Student: The target is a bacterial heavy-metal-associated domain-containing protein: MDTTILVVEQLRDRPTADRLRRLLDGEPGVAGVVALEERGEIYVKHNPARTPYTRLLARLEGEGFRARVKL
The starting nanobody, numbered sequentially along its chain, is: EVQLQASGGGFVQPGGSLRLSCAASGAIDSDSDMGWFRQAPGKEREFVSAILVSFGGLHYYADSVKGRFTISRDNSKNTVYLQMNSLRAEDTATYYCAWGEFWGGDFIVYYWGQGTQVTVSS

Co-folded model of the target and the binder:
């Protein structure tokens, strides 16, 4: 299991945080999601062999979000 | 098996501060998360704060306590602390430390500590 931190430009309020959390929780290799709207950050616990971080980014971009991985 | 000992409760005036401690002993899983819940009389037990080890040590807070409470951990002693500042009457509750895992959007508690009473009253 890896933890990936995603910075999402549009993440600025609780409704968006809740939507993003539900969206990523739906991915088969994702074990947990914590969204912090005050930081614009999402912490994702995932199995990279099933759902690599590039898949997480693609999922968000497909829904219209601008996201990047925080190093 | 894990045993949790919570301490540090007491009586305080509004605006005051308290520091809660929770010492863990027994078969400690280093991947487990540690946190605090509280329960006021007649209400359901609610999440307060946790250190999410499985999320890289993320300090996580319920909205009602953000900016006022600070969670911390002393890994050498398997102890978690909750620094409670700017206390309000609505913070009055029995506070329980918990050892568990954040999974599926929820903190799943494996072990509960005994409660410590916090009373905020003028």
């Amino acid at each position: 299991m890896d933890t990936t931190i995603l910075v999402v430009e549009q993440l600025r309020d609780r409704p968006t945080a809740d939507r993003l959390r539900r969206l990523l929780d739906g991915e088969p290799g994702v074990a947990g999601v914590v969204a912090l709207e005050e930081r614009g950050e999402i912490y994702v616990k995932h199995n990279p062999a099933r759902t690599p971080y590039t898949r997480l980014l693609a999922r968000l971009e497909g829904e219209g979000f601008r996201a990047r991985v925080k190093l | 098996e894990v045993q949790l000992q919570a301490s540090g409760g007491g009586f305080v005036q509004p605006g005051g501060s308290l520091r809660l401690s929770c010492a863990a002993s027994g078969a400690i899983d280093s991947d487990s998360d540690m946190g605090w819940f509280r329960q006021a009389p007649g209400k359901e037990r609610e999440f307060v704060s946790a250190i999410l080890v499985s999320f890289g040590g993320l300090h996580y807070y319920a909205d009602s306590v953000k900016g006022r409470f600070t969670i911390s951990r002393d890994n050498s002693k398997n102890t978690v602390y909750l620094q409670m500042n700017s206390l309000r009457a609505e913070d009055t509750a029995t506070y329980y430390c918990a050892w568990g895992e954040f999974w599926g959007g929820d903190f799943i508690v494996y072990y509960w500590g005994q409660g410590t009473q916090v009373t905020v009253s003028s």

Tutor: All structures and binding outcomes here are predictions, with no measured affinities behind them.

Student: What happens when the nanobody takes F55V in CDR2, with E101L and G104A in CDR3?

Tutor: The mutant is a poorer predicted binder than the starting design, which remains the current lead. Neither settles into a reliable pose on the target, so contacts cannot explain the difference.

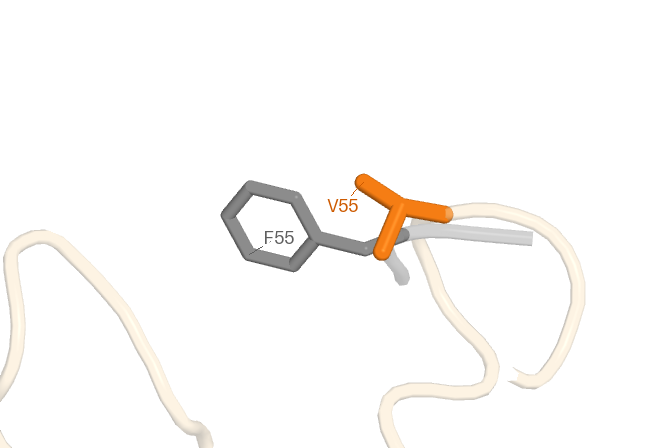
F55V with the old binder laid onto the new pose and no target residue near enough to draw; close-ups show old side chains gray, new ones orange and target residues blue. Dashes in these pictures mark polar contacts in a single prediction; the text counts only contacts that most of the models share.

Student: How about G56P in CDR2 with E101F in CDR3?

Tutor: This pair underperforms in silico. Proline restricts the backbone and phenylalanine replaces a charge with a ring, but the placement is too uncertain to tie either to the result.

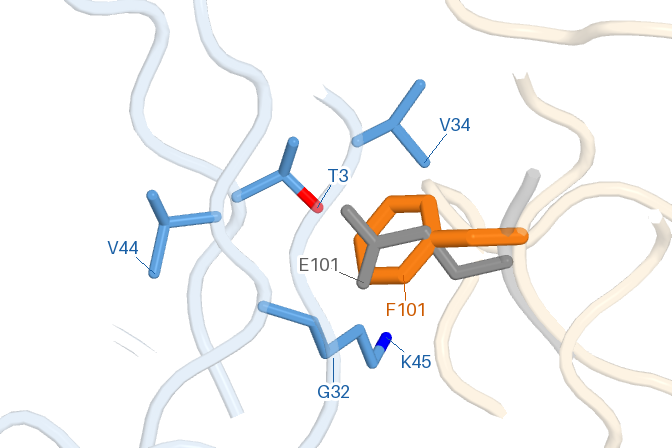
E101F near target T3, G32, V34, V44 and K45, with the old binder laid onto the new pose.

Student: And L52Y and L58W in CDR2, plus F102L in CDR3?

Tutor: They are predicted to impair binding. Enlarging the CDR2 side chains while shrinking one in CDR3 still yields no dependable interface, so the starting design stays.

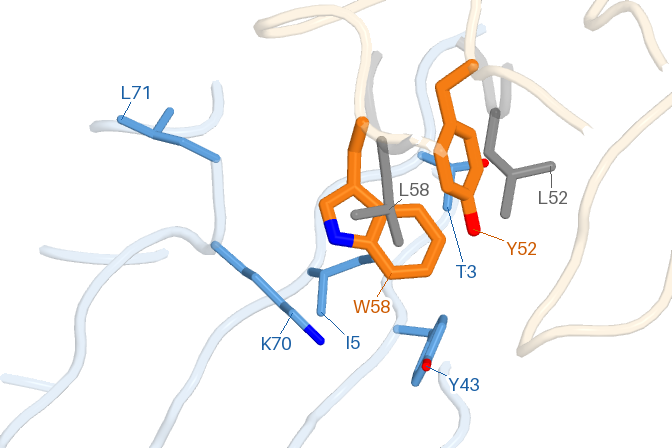
L58W and L52Y near target T3, I5, Y43, K70 and L71, with the old binder laid onto the new pose.

Student: What do F102W and G105Q do in CDR3?

Tutor: They are predicted to improve binding greatly, and this mutant becomes the current lead. A well-defined pose appears. W102 lies against target V34 and hydrogen-bonds to the backbone of target V33, while its own backbone bonds to target K45. Q105 rests against the target's helical residues R21 and D25. Tryptophan offers a ring NH that phenylalanine lacks, which may help fix the loop, though the substitutions arrive together and neither can take sole credit.

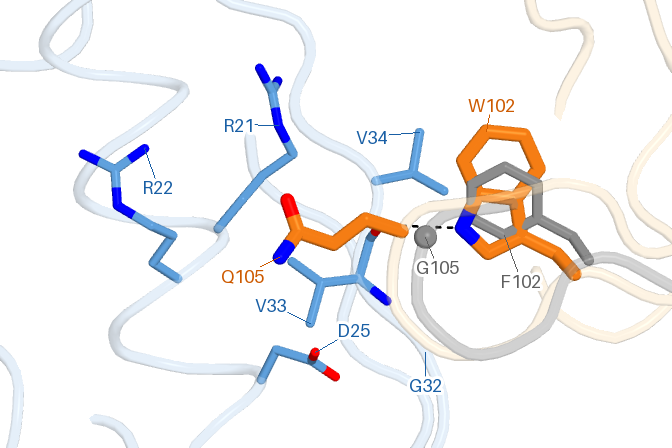
F102W and G105Q with target R21, R22, D25, G32, V33 and V34.

Student: Suppose that design takes L52V and G104I.

Tutor: It becomes a far poorer predicted binder, without a reliable pose. In the current lead, L52 only grazes target V34, while G104 forms backbone-to-backbone hydrogen bonds with target A31 and V33. A branched side chain might obstruct such a close approach, but L52V could also contribute.

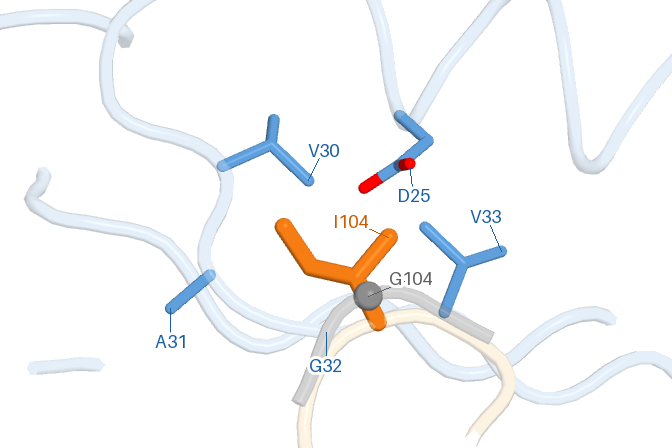
G104I laid onto the earlier pose, near target D25, V30, A31, G32 and V33.

Student: What about L58F alone?

Tutor: It is predicted to be strongly deleterious. L58 sits against target V34 and Y43, whereas F58 meets L36 and Y43. Both side chains are hydrophobic, so shape probably matters: the flat ring may fit this strand surface less well than leucine.

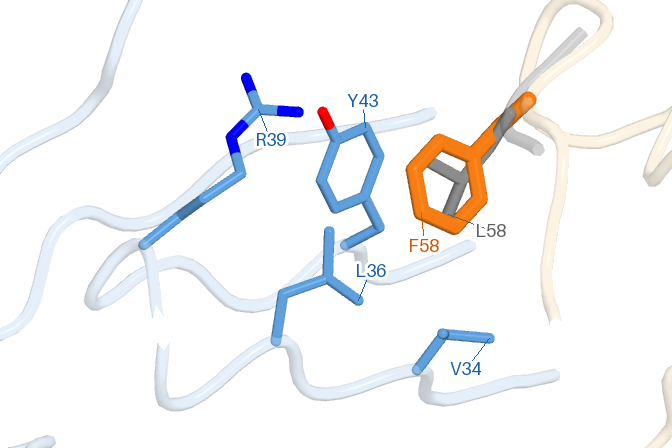
L58F with target V34, L36, R39 and Y43.

Student: How does L58D fare together with G104Y?

Tutor: The mutant underperforms badly in silico and has no settled pose. Aspartate puts a charge where leucine covered target V34 and Y43, and tyrosine adds bulk where glycine approached the target backbone. Either could be responsible.

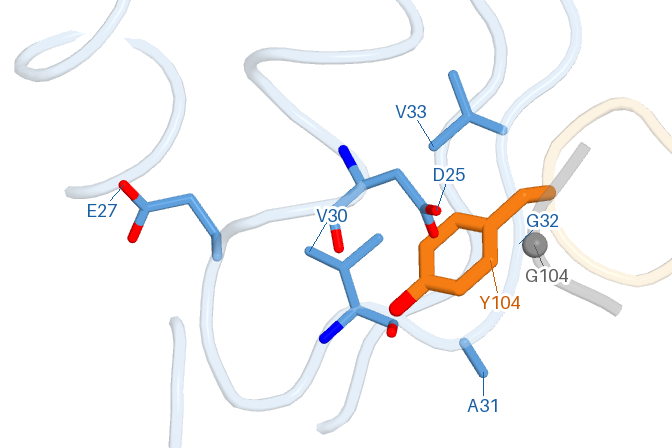
G104Y laid onto the earlier pose, near target D25, E27, V30, A31, G32 and V33.

Student: What does F55V do by itself on the current lead?

Tutor: It is predicted to improve binding and is carried forward. F55 spread across target G32, V34, Y43, V44 and K45, while V55 keeps to Y43 and K45. Its neighbours adjust: the G56 backbone takes over from that of S54 in hydrogen-bonding to target T3, and S54 no longer packs against target K45. L58 reaches target L36, and W102 reaches target G32. The smaller side chain may let the loops settle better. Its earlier appearance, with other substitutions and no stable pose, was a poor guide to its effect here.

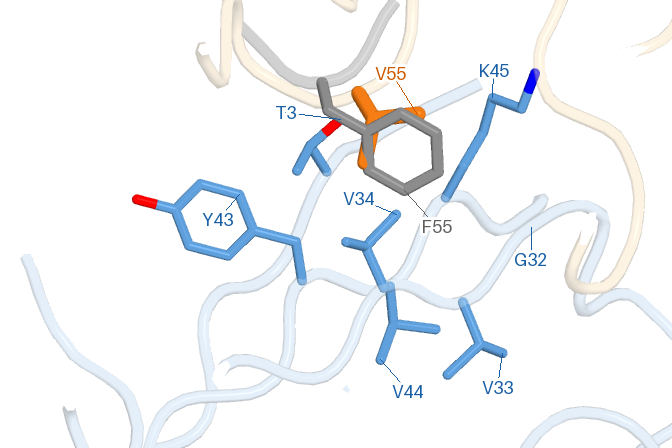
F55V with target T3, G32, V33, V34, Y43, V44 and K45.

Student: What comes of G56L with E101S?

Tutor: Predicted binding is severely impaired, and the pose becomes uncertain. E101 formed a salt bridge with target K45, which neutral serine cannot replace. Leucine may also disturb the backbone geometry that lets G56 bond to target T3. Their effects cannot be separated.

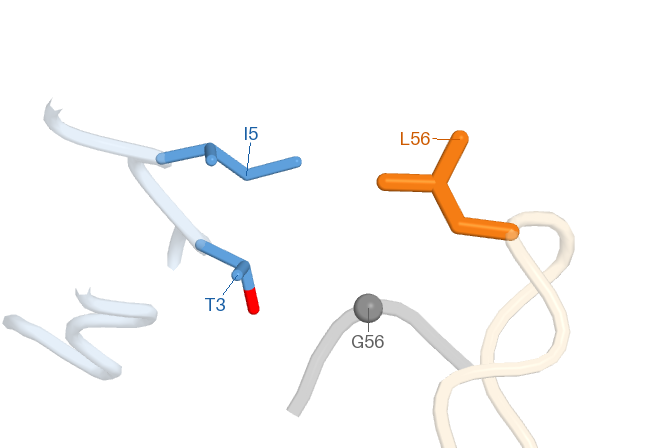
G56L laid onto the earlier pose, near target T3 and I5.

Student: And the combination of L52F, G56P and G104D?

Tutor: That is a much poorer predicted binder, with no trustworthy placement. Phenylalanine enlarges a residue that just brushed target V34, and both replaced glycines made backbone hydrogen bonds to the target. Proline lacks a backbone NH, and aspartate might be repelled by nearby target D25, but neither explanation is tested alone.

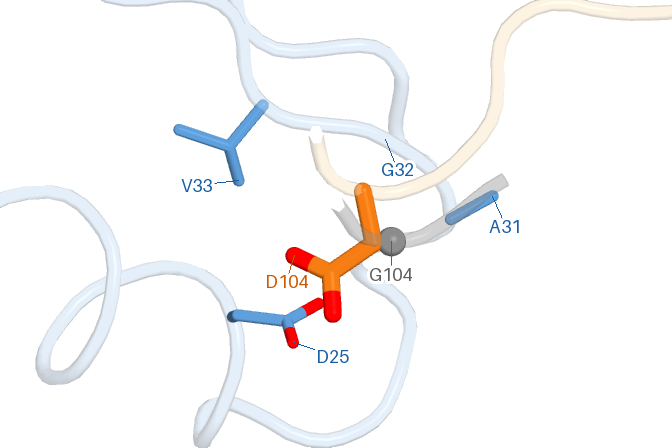
G104D laid onto the earlier pose, near target D25, A31, G32 and V33.

Student: What is the effect of S54G in CDR2?

Tutor: It is predicted to be highly deleterious. S54 hydrogen-bonds to target K45, and with glycine there the complex loses its defined pose. The missing hydroxyl is a likely cause, perhaps along with a floppier loop.

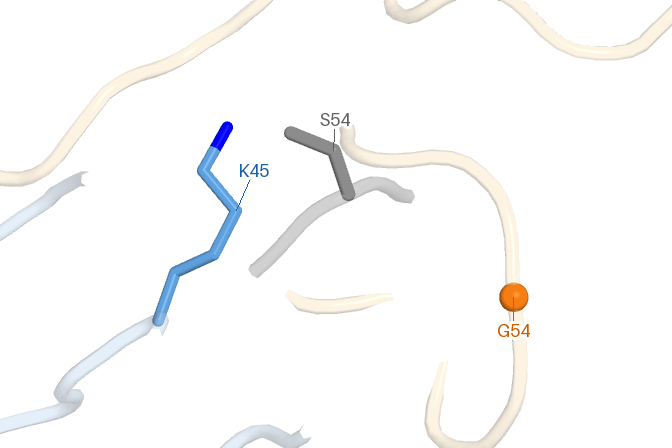
S54G laid onto the earlier pose, near target K45.

Student: How do L52N, G104F and Q105P perform together?

Tutor: They underperform by a wide margin in silico, leaving no clear pose. The current lead has L52 at the edge of target V34, G104 bonded to the target backbone and Q105 against target R21. A bulky ring followed by a rigid proline could distort CDR3, though the polar residue at 52 may share the blame.

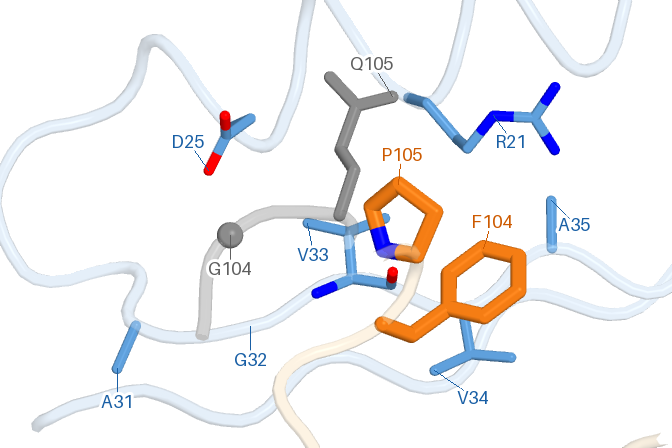
G104F and Q105P laid onto the earlier pose, near target R21, D25 and A31 through A35.

Student: What about S54E?

Tutor: This substitution is predicted to impair binding sharply. Glutamate could in principle pair with target K45, yet no reliable pose forms. It may be too long for serine's place, or sit uncomfortably near the binder's E101, which already pairs with that lysine.

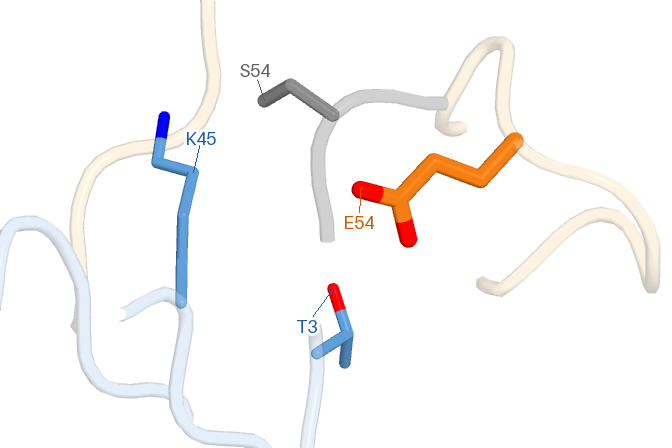
S54E laid onto the earlier pose, near target T3 and K45.

Student: How does W103F in CDR3 turn out?

Tutor: The mutant is a far poorer predicted binder. W103 leans on target A31, and with phenylalanine the pose is no longer dependable. That modest contact does not readily explain so large a loss.

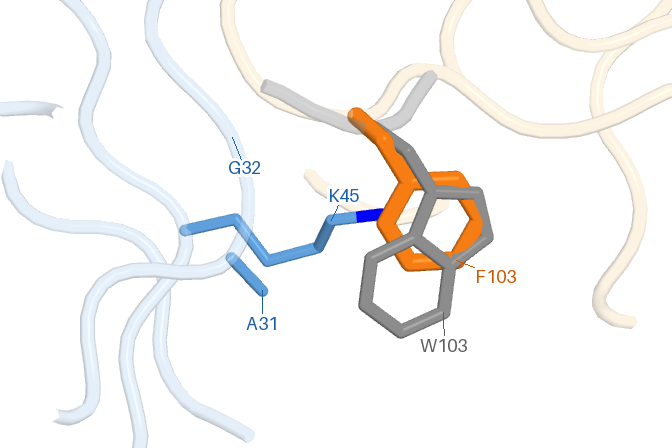
W103F laid onto the earlier pose, near target A31, G32 and K45.

Student: What happens with S30D in CDR1 and S54T?

Tutor: The pair outperforms the current lead in silico and replaces it. T54 keeps the hydrogen bond to target K45, and position 30 makes no lasting target contact before or after. Threonine's extra methyl might steady the loop, but the contacts do not reveal which substitution brings the gain.

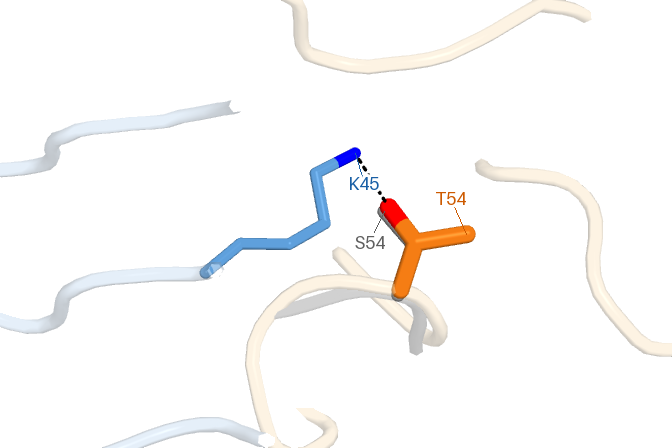
S54T with target K45.

Student: And I28T in CDR1, with W103L and I108E in CDR3?

Tutor: Together they are predicted to be beneficial, and all are kept. L103 only skims target A31 and K45, where W103 packed against A31. Q105 regains contact with target D25, while W102 loses contact with target G32. Positions 28 and 108 become more polar without steadily touching the target. The source of the gain is unclear, but tryptophan is evidently dispensable at 103 in this combination, even though phenylalanine fared poorly.

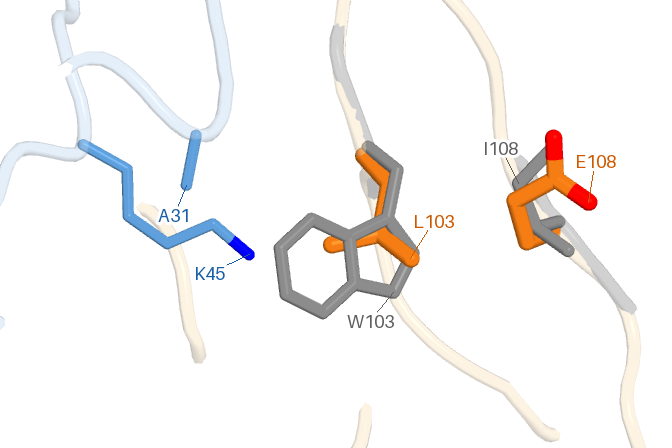
W103L and I108E with target A31 and K45.

Student: What does T54V do?

Tutor: It is predicted to be very deleterious, with no secure pose. Valine is nearly the same shape as threonine but has a methyl in place of the hydroxyl. That points to the hydrogen bond with target K45 as the important feature.

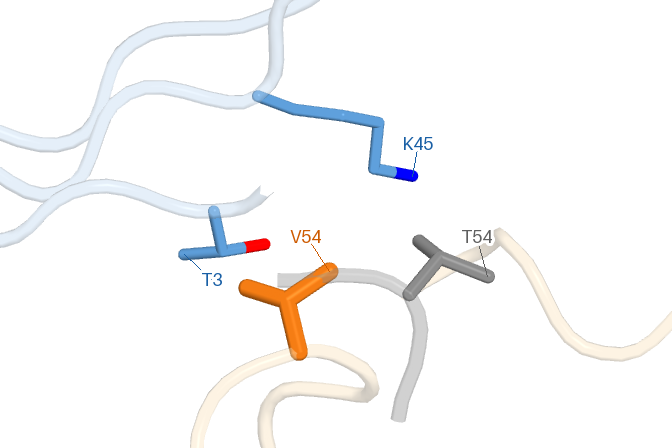
T54V with target T3 and K45.

Student: How about T54N, G104A and Q105K?

Tutor: Predicted binding falls steeply, and the placement is unreliable. Asparagine can hydrogen-bond but may not meet target K45 as threonine does. Alanine adds a methyl beside the backbone pairing with target A31 and V33. Lysine brings a positive charge to where Q105 touched target R21 and D25, risking repulsion from the arginine. Any of these could contribute.

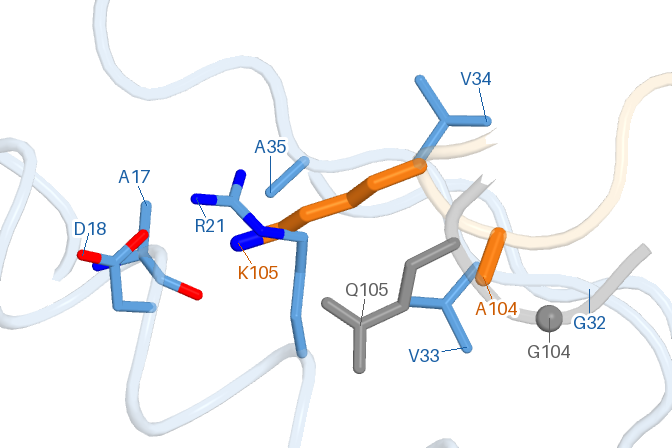
G104A and Q105K laid onto the earlier pose, near target A17, D18, R21 and G32 through A35.

Student: What is the result of G56R?

Tutor: The mutant underperforms heavily in silico and lacks a defined pose. G56 bonds to target T3 through its backbone. Since the mutants carrying proline or leucine here also fared poorly, the loop may need glycine's small size or backbone freedom.

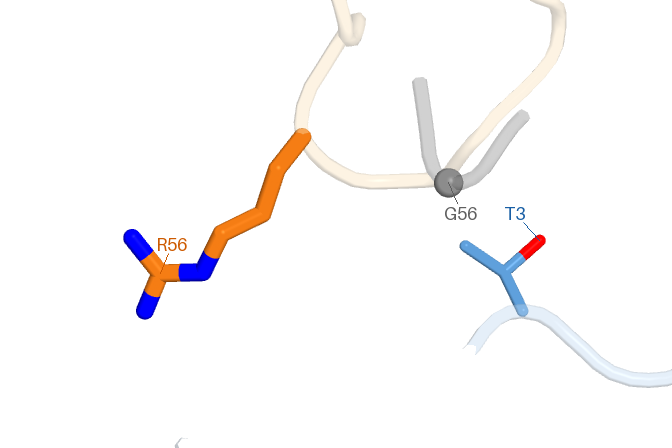
G56R laid onto the earlier pose, near target T3.

Student: Which design is best overall?

Tutor: The one carrying I28T, S30D, S54T, F55V, F102W, W103L, G105Q and I108E. It is a far better predicted binder than the start and has a confidently modelled interface. Its sequence is: EVQLQASGGGFVQPGGSLRLSCAASGATDDDSDMGWFRQAPGKEREFVSAILVTVGGLHYYADSVKGRFTISRDNSKNTVYLQMNSLRAEDTATYYCAWGEWLGQDFEVYYWGQGTQVTVSS

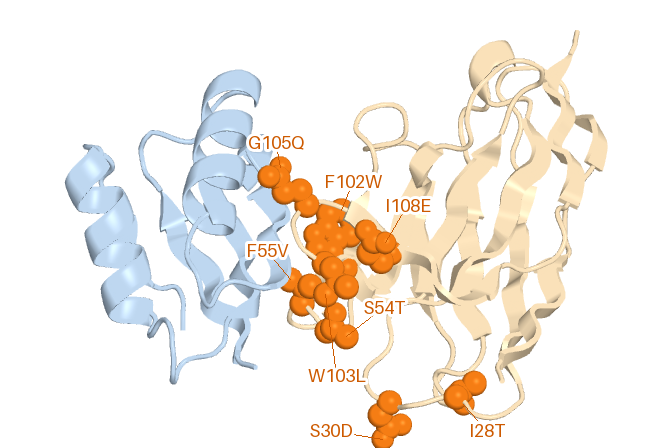
The final complex, with the target pale blue, the binder pale orange and side chains that differ from the start as orange spheres.

Student: So what does this target want from a binder?

Tutor: The predictions favor a close fit against its strands, with polar partners around target K45. In CDR2, that means a small hydroxyl side chain at 54 for that lysine, a compact valine at 55 against target Y43 and K45, glycine at 56 for the backbone bond to target T3, and leucine at 58 over target V34, L36 and Y43.

In CDR3, they favor acidic E101 for target K45, W102 for packing and hydrogen bonding at target V33 and V34, glycine at 104 for backbone pairing with target A31 and V33, and Q105 against target R21 and D25. Those preferences are less certain, because these positions only change alongside others.

The unchanged framework also contributes. Y60 covers target V34 and L36, K66 forms a salt bridge with target E38, and D63 forms one with target R14, despite lying near the like charge of target E37.

The predictions argue against losing the hydroxyl at 54, replacing glycine at 56 or 104, removing the charge at 101, and putting phenylalanine at 58 or 103. On this surface, well-placed hydrogen bonds and matching shape appear to matter more than added bulk.